The target is the regulatory protein SoxS from Escherichia coli.

Target sequence: SHQKIIQDLIAWIDEHIDQPLNIDVVAKKSGYSKWYLQRMFRTVTHQTLGDYIRQRRLLLAAVELRTTERPIFDIAMDLGYVSQQTFSRVFRRQFDRTPSDYRHRL

Starting minibinder sequence: MESFEERKRRRVRVLLKRFEEEVYRRNPRLREFKEEFEELLRKIGSKRGALEASAFMLELLDKARASPKPLSDEEVERILSAFRAIVERYAQ

Structure prediction before any mutation:
Amino acid sequence: SHQKIIQDLIAWIDEHIDQPLNIDVVAKKSGYSKWYLQRMFRTVTHQTLGDYIRQRRLLLAAVELRTTERPIFDIAMDLGYVSQQTFSRVFRRQFDRTPSDYRHRL
Amino acid sequence: MESFEERKRRRVRVLLKRFEEEVYRRNPRLREFKEEFEELLRKIGSKRGALEASAFMLELLDKARASPKPLSDEEVERILSAFRAIVERYAQ
């Protein structure tokens, strides 16, 4: 079923979240076209594939912020952001705090 | 290059140190389950499970910092039940 297909894909995405991922890579893995995959994904999960990947990568960033002393710049670059400014804006949107605030509020 | 297992061990070690400093000192009832908690963490072998468990621990750290008083017995049971469910879902 579409539910099963998307659940298996989610598991695969999460196992590869720390690697280069984009819609082309995920679509190739799934065997479906980008457009059909996006439709199925949205129907099952109520979000886009891109939003899901971003959300999960930001979660990984949150863990790195609280478990390492790595510069925020390095964390942002490892996750493929073009700048720390972009990363900070996107992170705050999801976590309601800047990366710096999130790291130091333990 | 740090492997998945090495990253998992490092993350867990750091989070457990923060639990000792911020959670267990203020929540002795939760501390009673420390060994079970650590045993359950060892059972998780997937990247998805490890991330879910880490995220859960971060939320618990935040909750413990925000609360001026120890967690109730009911809250402790809910926390343990939720964590056991994560491990059961993602156990090796």

All structures and binding changes described here are computer predictions, not measurements.

## Candidate 1: Arg18Met/Lys47Tyr/Arg48Asn/Leu58Tyr

On the binder's third helix, Lys47 forms a salt bridge with SoxS Asp18, Arg48 forms one with SoxS Asp14, and Leu58 rests against SoxS Val63 and Arg66. Binder Arg18 has no steady partner.

With all four replaced, the design is expected to be a much weaker binder. It has no reliable placement on the target, so its contacts are unknown. Losing positive charges beside an acidic patch may contribute. The starting design remains the template for further mutations.

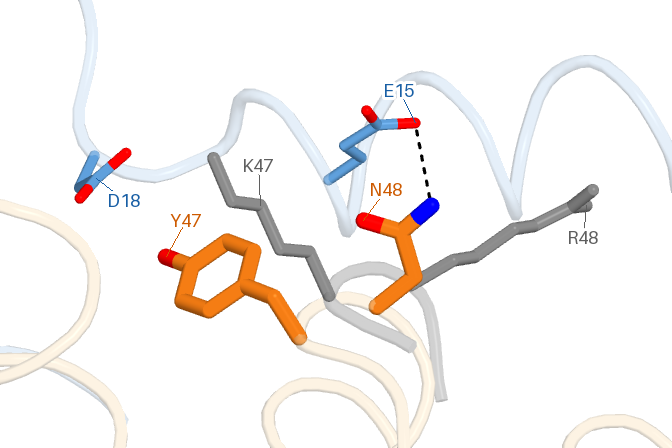
Arg48Asn and Lys47Tyr near SoxS Glu15 and Asp18, with the old binder overlaid on the new pose (old side chains gray, new ones orange, target residues blue). The close-ups each come from a single predicted structure, whose polar contacts are dashed; the description keeps to bonds found in a majority of the models.

## Candidate 2: Arg11Gln/Arg18Glu/Glu59Asp

Arg11, on the binder's first helix, lies against SoxS Val63 and Thr67 and pairs with SoxS Glu64. Binder Arg18 and Glu59 make no lasting contact.

This candidate is expected to be a stronger binder and becomes the template. Gln11 keeps the packing but gives up the salt bridge, while Glu18 gains one with SoxS Arg105 and Asp59 stays unengaged. The charge reversal plausibly helps by offering an acid to a basic part of the target, though this candidate alone cannot establish that.

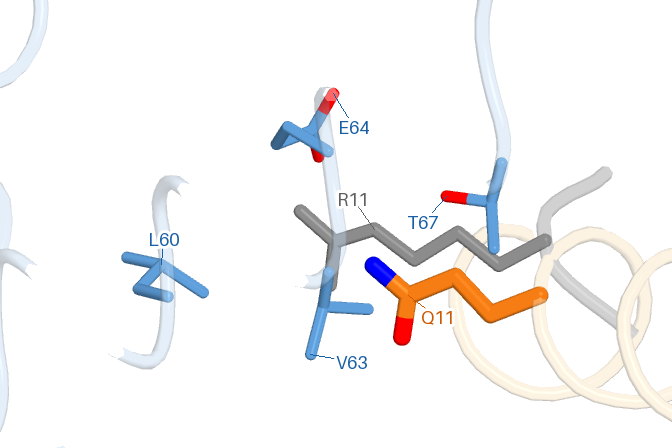
Arg11Gln beside SoxS Leu60, Val63, Glu64 and Thr67.

## Candidate 3: Gln11Arg/Arg25Lys/Arg48Lys/Leu51Ala

In the template, Gln11 touches SoxS Val63 and Thr67, Arg48 leans on SoxS Asp14, and Leu51 covers SoxS Leu59 and Leu60. Binder Arg25 has no regular contact.

A far weaker binder is expected, with no dependable bound arrangement. Alanine is probably too short to cover the target's leucines, but the other mutations could share the blame.

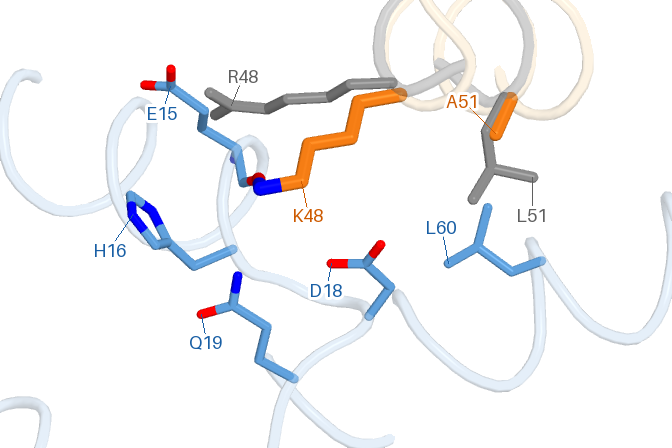
Arg48Lys and Leu51Ala, with the old binder overlaid on the new pose, near SoxS Glu15, Asp18 and Leu60.

## Candidate 4: Val14Ala/Phe19Ile/Arg48Ser

Binder Val14 touches SoxS Thr67, while Phe19 has no steady partner. Binder Arg48 sits against SoxS Asp14, close to the like charge of SoxS Arg56.

The combination is expected to bind much more weakly. Ser48 hydrogen-bonds to both of those target residues, but Ala14 no longer reaches SoxS Thr67, and binder Leu51 and Ala55 lose SoxS Leu59. Poorer hydrophobic packing may outweigh the new hydrogen bonds.

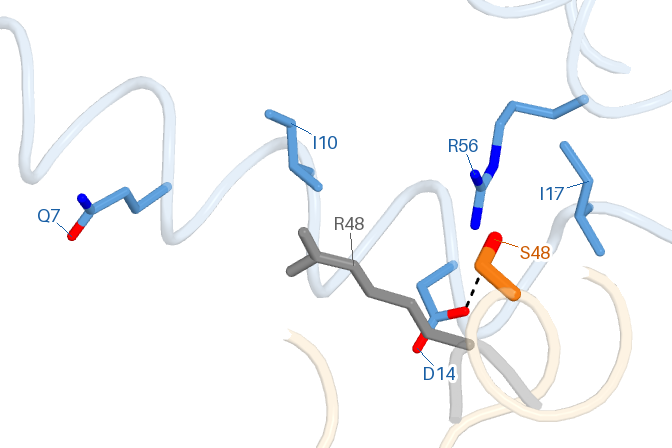
Arg48Ser among SoxS Ile10, Asp14, Ile17 and Arg56.

## Candidate 5: Lys8Met/Glu18Leu/Ile44Leu

Of these three binder residues, only Glu18 holds the target, through its salt bridge to SoxS Arg105.

Predicted binding falls sharply. Leu18 only grazes SoxS Arg66, Met8 brushes SoxS Val63, and Leu44 finds no partner. Leucine cannot pair with a charge, so the missing salt bridge is a likely part of the cost.

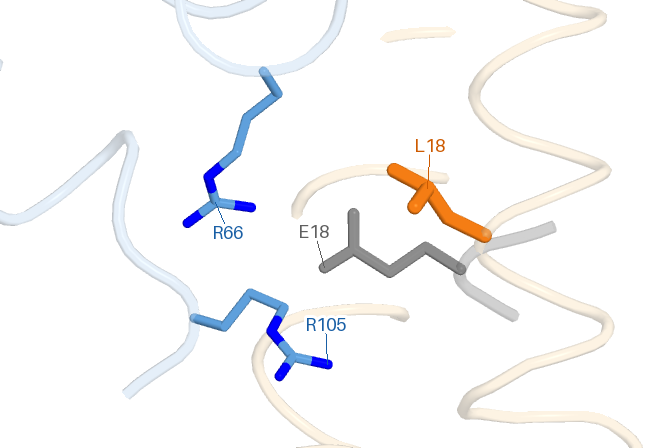
Glu18Leu near SoxS Arg66 and Arg105.

## Candidate 6: Val14Tyr/Leu15Asn/Glu52Asn

Binder Val14 and Leu15 both rest on SoxS Thr67, and binder Glu52 pairs with SoxS Arg56.

The result is expected to be a much weaker binder, and its position on the target is uncertain. A bulky ring, a polar replacement for leucine and a lost charge could each upset the fit.

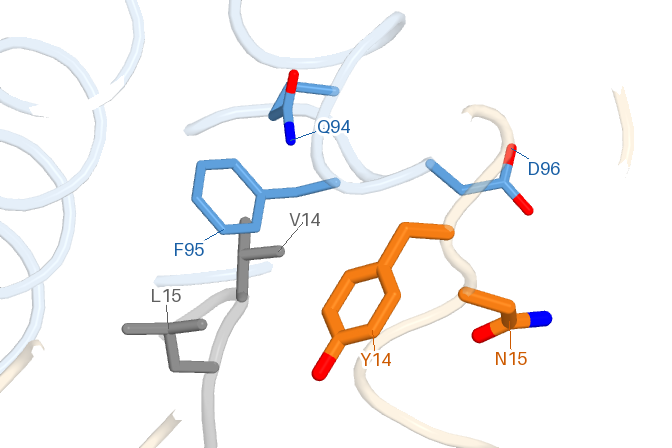
Val14Tyr and Leu15Asn, with the old binder overlaid on the new pose, near SoxS Gln94, Phe95 and Asp96.

## Candidate 7: Gln11Asp/Arg48Lys

These mutations replace binder Gln11, against SoxS Val63 and Thr67, and binder Arg48, against SoxS Asp14.

Much weaker binding is predicted, without a trustworthy pose. Aspartate may be too short and charged for this packing site, and SoxS Glu64 could repel it. Its effect cannot be separated from that of the lysine.

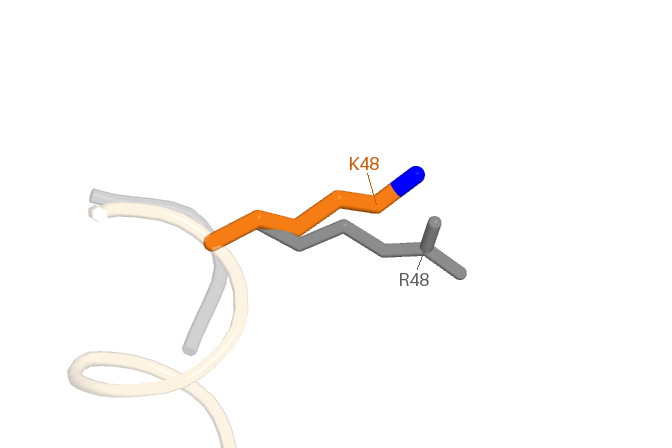
Arg48Lys, with the old binder overlaid on the new pose and no target residue close enough to draw.

## Candidate 8: Val14Ser/Glu39Arg/Arg48Lys/Ala55Glu

Binder Ala55 sits on SoxS Leu59, Val14 on SoxS Thr67 and Arg48 on SoxS Asp14. Glu39, on the binder's second helix, has no stable contact.

This candidate is expected to be a far weaker binder, even though Lys48 forms a salt bridge with SoxS Asp14 and Ser14 retains its contact. Glu55 pairs with SoxS Arg56 in place of binder Glu52, and binder Leu51 loses SoxS Leu59. Glu55 also lies against that leucine, where a charged side chain is probably a poor match.

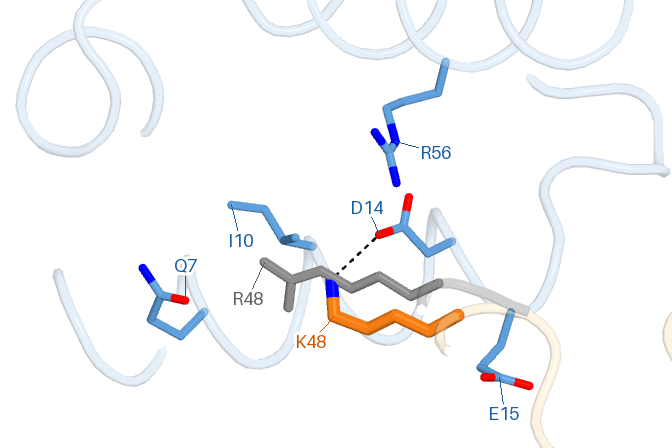
Arg48Lys beside SoxS Asp14, Glu15 and Arg56.

## Candidate 9: Gln11Arg/Asp59Glu

Two binder residues return to their starting identities: Gln11, which touches SoxS Val63 and Thr67, and the unengaged Asp59.

Expected binding is about the same, so the template stays. Arg11 regains its salt bridge to SoxS Glu64 with no net benefit. Because this candidate differs from the start only by Arg18Glu, it points to that mutation as the source of candidate 2's gain.

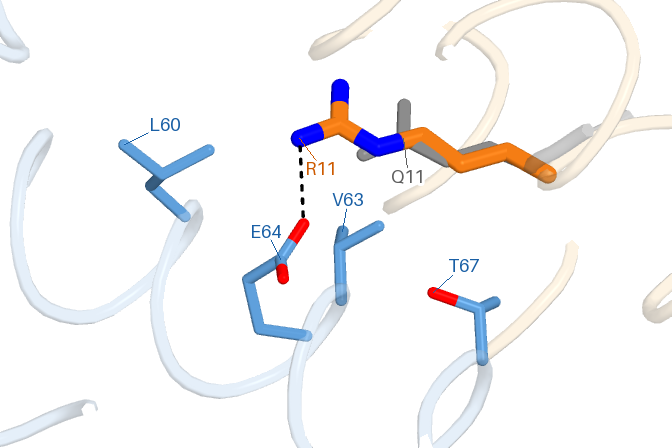
Gln11Arg beside SoxS Leu60, Val63, Glu64 and Thr67.

## Candidate 10: Arg48Ser/Ala55Val

Binder Arg48 lies on SoxS Asp14 near the positive SoxS Arg56, and binder Ala55 offers just a methyl group to SoxS Leu59.

The pair is expected to make a much stronger binder, which becomes the template. Ser48 hydrogen-bonds to SoxS Asp14 and Arg56, Val55 keeps the leucine contact, and binder Leu58 now reaches SoxS Tyr102. Serine likely relieves charge repulsion while valine adds hydrophobic surface. The same serine appears in candidate 4, so it does not guarantee a gain, and the credit goes to the pair.

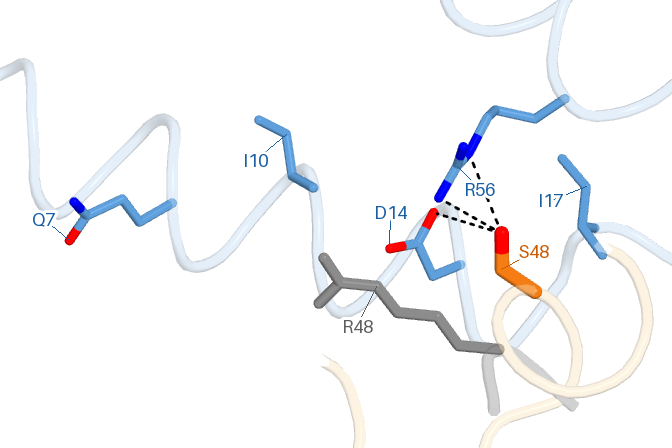
Arg48Ser with SoxS Gln7, Ile10, Asp14, Ile17 and Arg56.

## Candidate 11: Arg7Met/Glu52Leu/Val55Met

Binder Arg7 and Glu52 form salt bridges with SoxS Glu64 and Arg56, respectively, and binder Val55 touches SoxS Leu59.

Predicted binding is essentially unchanged, and the template is kept. Met7 meets SoxS Leu60, Leu52 meets SoxS Leu59, and Met55 spreads across SoxS Leu59, Ala62 and Val63. Extra packing, along with new charge pairs elsewhere, may offset the lost salt bridges.

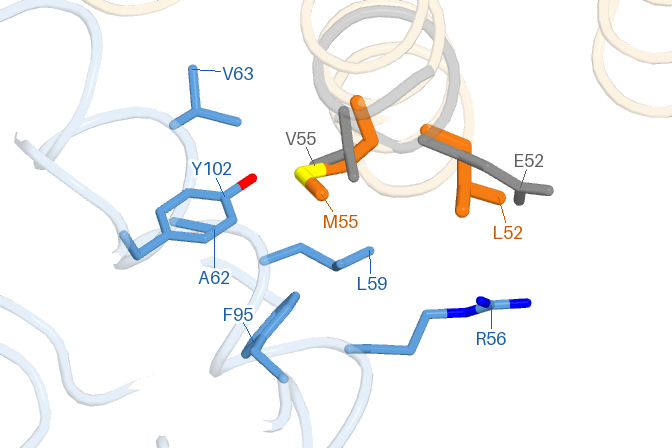
Val55Met and Glu52Leu near SoxS Arg56, Leu59, Ala62 and Val63.

## Candidate 12: Leu15Asp/Val55Phe/Asp62Trp

Binder Leu15 contacts SoxS Thr67, Val55 contacts SoxS Leu59, and Asp62 pairs with SoxS Arg66 and Arg97.

The expectation is a far weaker binder, and no convincing pose emerges. The large rings may crowd the interface, while the design also loses an acid facing arginines and puts one at a packing site.

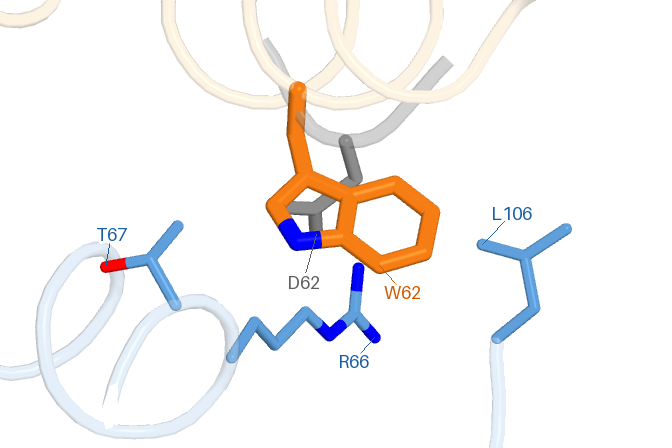
Asp62Trp, with the old binder overlaid on the new pose, near SoxS Arg66, Thr67 and Leu106.

## Candidate 13: Lys8Tyr/Val14Ser/Leu58Ile

Binder Leu58 nestles against SoxS Val63, Arg66 and Tyr102. Binder Val14 touches SoxS Thr67, and Lys8 has no steady partner.

This design is expected to bind about as well as the template and is not carried forward. Ile58 loses SoxS Val63, and neither Tyr8 nor Ser14 holds the target. New contacts, including a hydrogen bond from binder Gln11 to SoxS Thr67, may compensate. Val14's contact thus looks dispensable here.

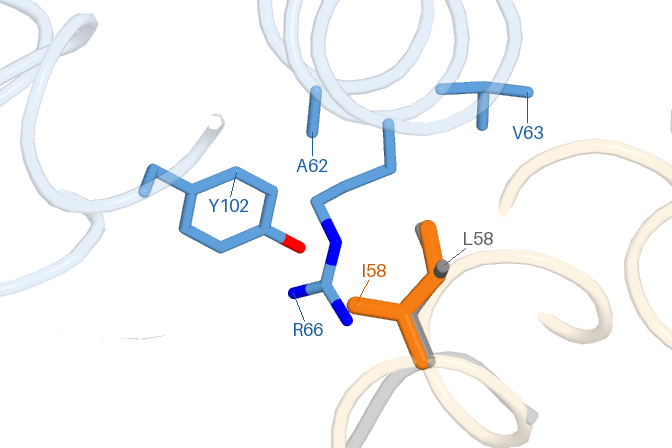
Leu58Ile among SoxS Ala62, Val63, Arg66 and Tyr102.

## Candidate 14: Glu20Asp/Phe33Tyr/Leu40Lys/Glu88Arg

These residues lie on the binder's first, second and fourth helices, and none consistently touches SoxS.

The candidate is expected to be a stronger binder and becomes the template. The new side chains make no steady contact either, though binder Lys47 and Ser48 gain backbone-mediated hydrogen bonds with SoxS Glu15 and Asp14. An indirect effect is possible, but the contacts do not clearly explain the gain.

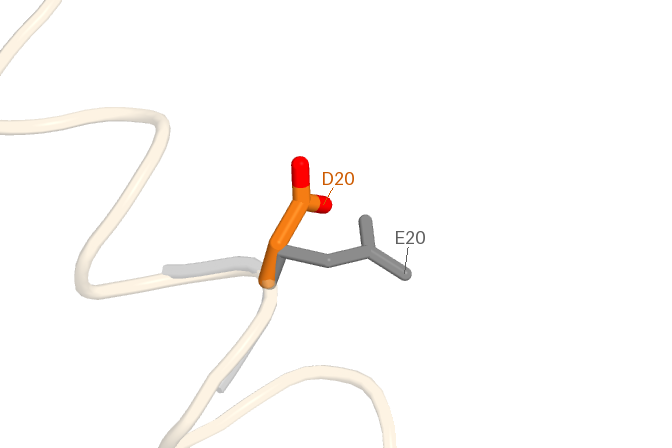
Glu20Asp, with no target residue near enough to show.

## Candidate 15: Leu41Ile/Lys47Leu/Ser48Lys/Leu58Ile

Binder Lys47 hydrogen-bonds to SoxS Glu15 and pairs with SoxS Asp18, while Ser48 hydrogen-bonds to SoxS Asp14. Binder Leu58 rests on SoxS Val63 and Arg66, and Leu41 is unengaged.

A much weaker binder is expected. Leu47 now lies against SoxS Asp14 and Arg56 without the old polar bonds, and Lys48 brings a positive charge to that same arginine. These seem likelier causes than Ile58, which is tolerated in candidate 13.

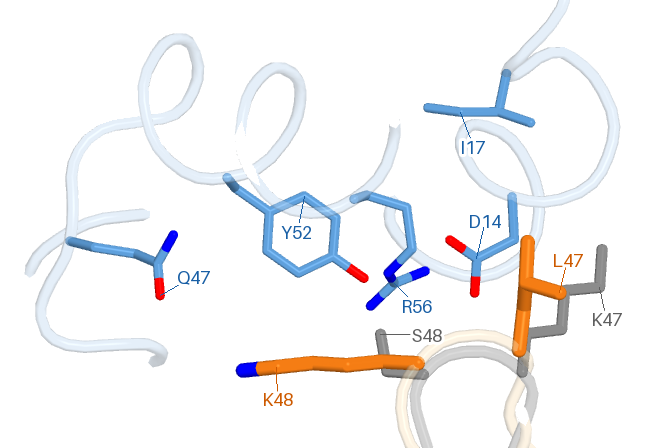
Lys47Leu and Ser48Lys, with the old binder overlaid on the new pose, near SoxS Asp14, Ile17 and Arg56.

## Candidate 16: Gln11Arg/Lys17Arg/Lys47Ser/Met57Tyr

Binder Lys47 grips SoxS Glu15 and Asp18, and Gln11 touches SoxS Val63 and Thr67. Binder Lys17 and Met57 have no lasting contacts.

Binding is expected to be far weaker. Ser47 hydrogen-bonds to the backbone of SoxS Asp14 but cannot form lysine's salt bridge, and binder Glu18 loses SoxS Arg105. Arg11 again pairs with SoxS Glu64, as it does harmlessly in candidate 9. Losing Lys47 is the leading suspect, though it is not isolated.

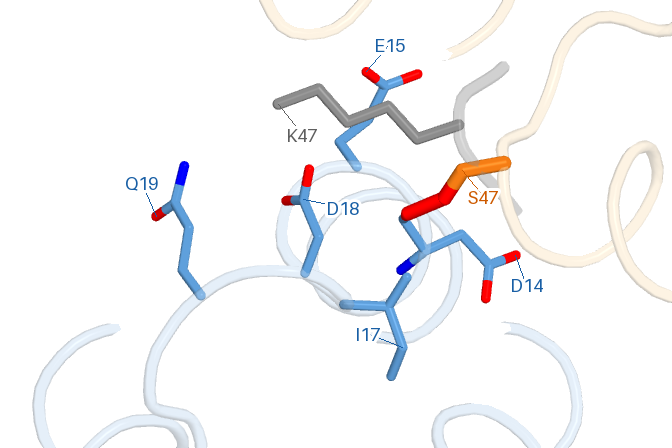
Lys47Ser near SoxS Asp14, Glu15 and Asp18.

## What SoxS wants from a binder

The best design is candidate 14, which is expected to be a much stronger binder than the start. It carries Arg11Gln/Arg18Glu/Glu20Asp/Phe33Tyr/Leu40Lys/Arg48Ser/Ala55Val/Glu59Asp/Glu88Arg.

Final sequence: MESFEERKRRQVRVLLKEFDEEVYRRNPRLREYKEEFEEKLRKIGSKSGALEASVFMLDLLDKARASPKPLSDEEVERILSAFRAIVRRYAQ

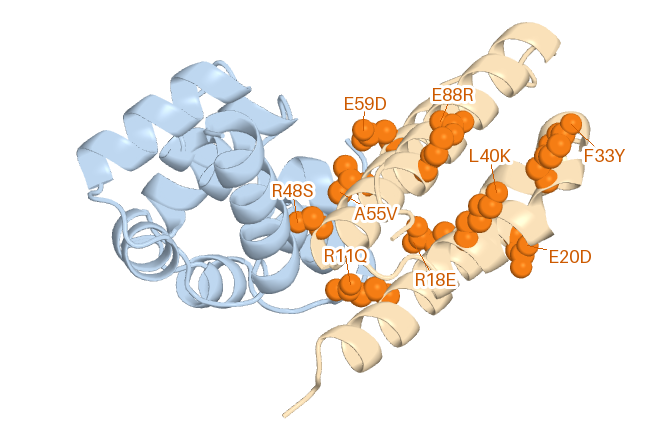
The final complex, with SoxS pale blue, the binder pale orange and side chains that differ from the start as orange spheres.

The predictions favor a hydrophobic strip on the binder's third helix, with Leu51, Val55 and Leu58 covering SoxS Leu59, Leu60 and Val63. Methionine at binder position 55 and isoleucine at 58 appear tolerable. From the first helix, binder Gln11 and Val14 add packing around SoxS Thr67.

Around that strip, the predictions favor matched polar groups: binder Lys47 for SoxS Glu15 and Asp18, and a small, neutral Ser48, together with Val55, for the region around SoxS Asp14. Acids suit the target's arginines. Binder Glu18 facing SoxS Arg105 is the best-supported single change, Asp62 meets SoxS Arg66 and Arg97, and the more replaceable Glu52 meets SoxS Arg56.

They disfavor replacing binder Lys47, putting lysine at 48, shrinking Leu51, making Leu15 polar, or placing an acid or a large ring at 55. Each of those changes comes bundled with others, so they are best treated as cautions.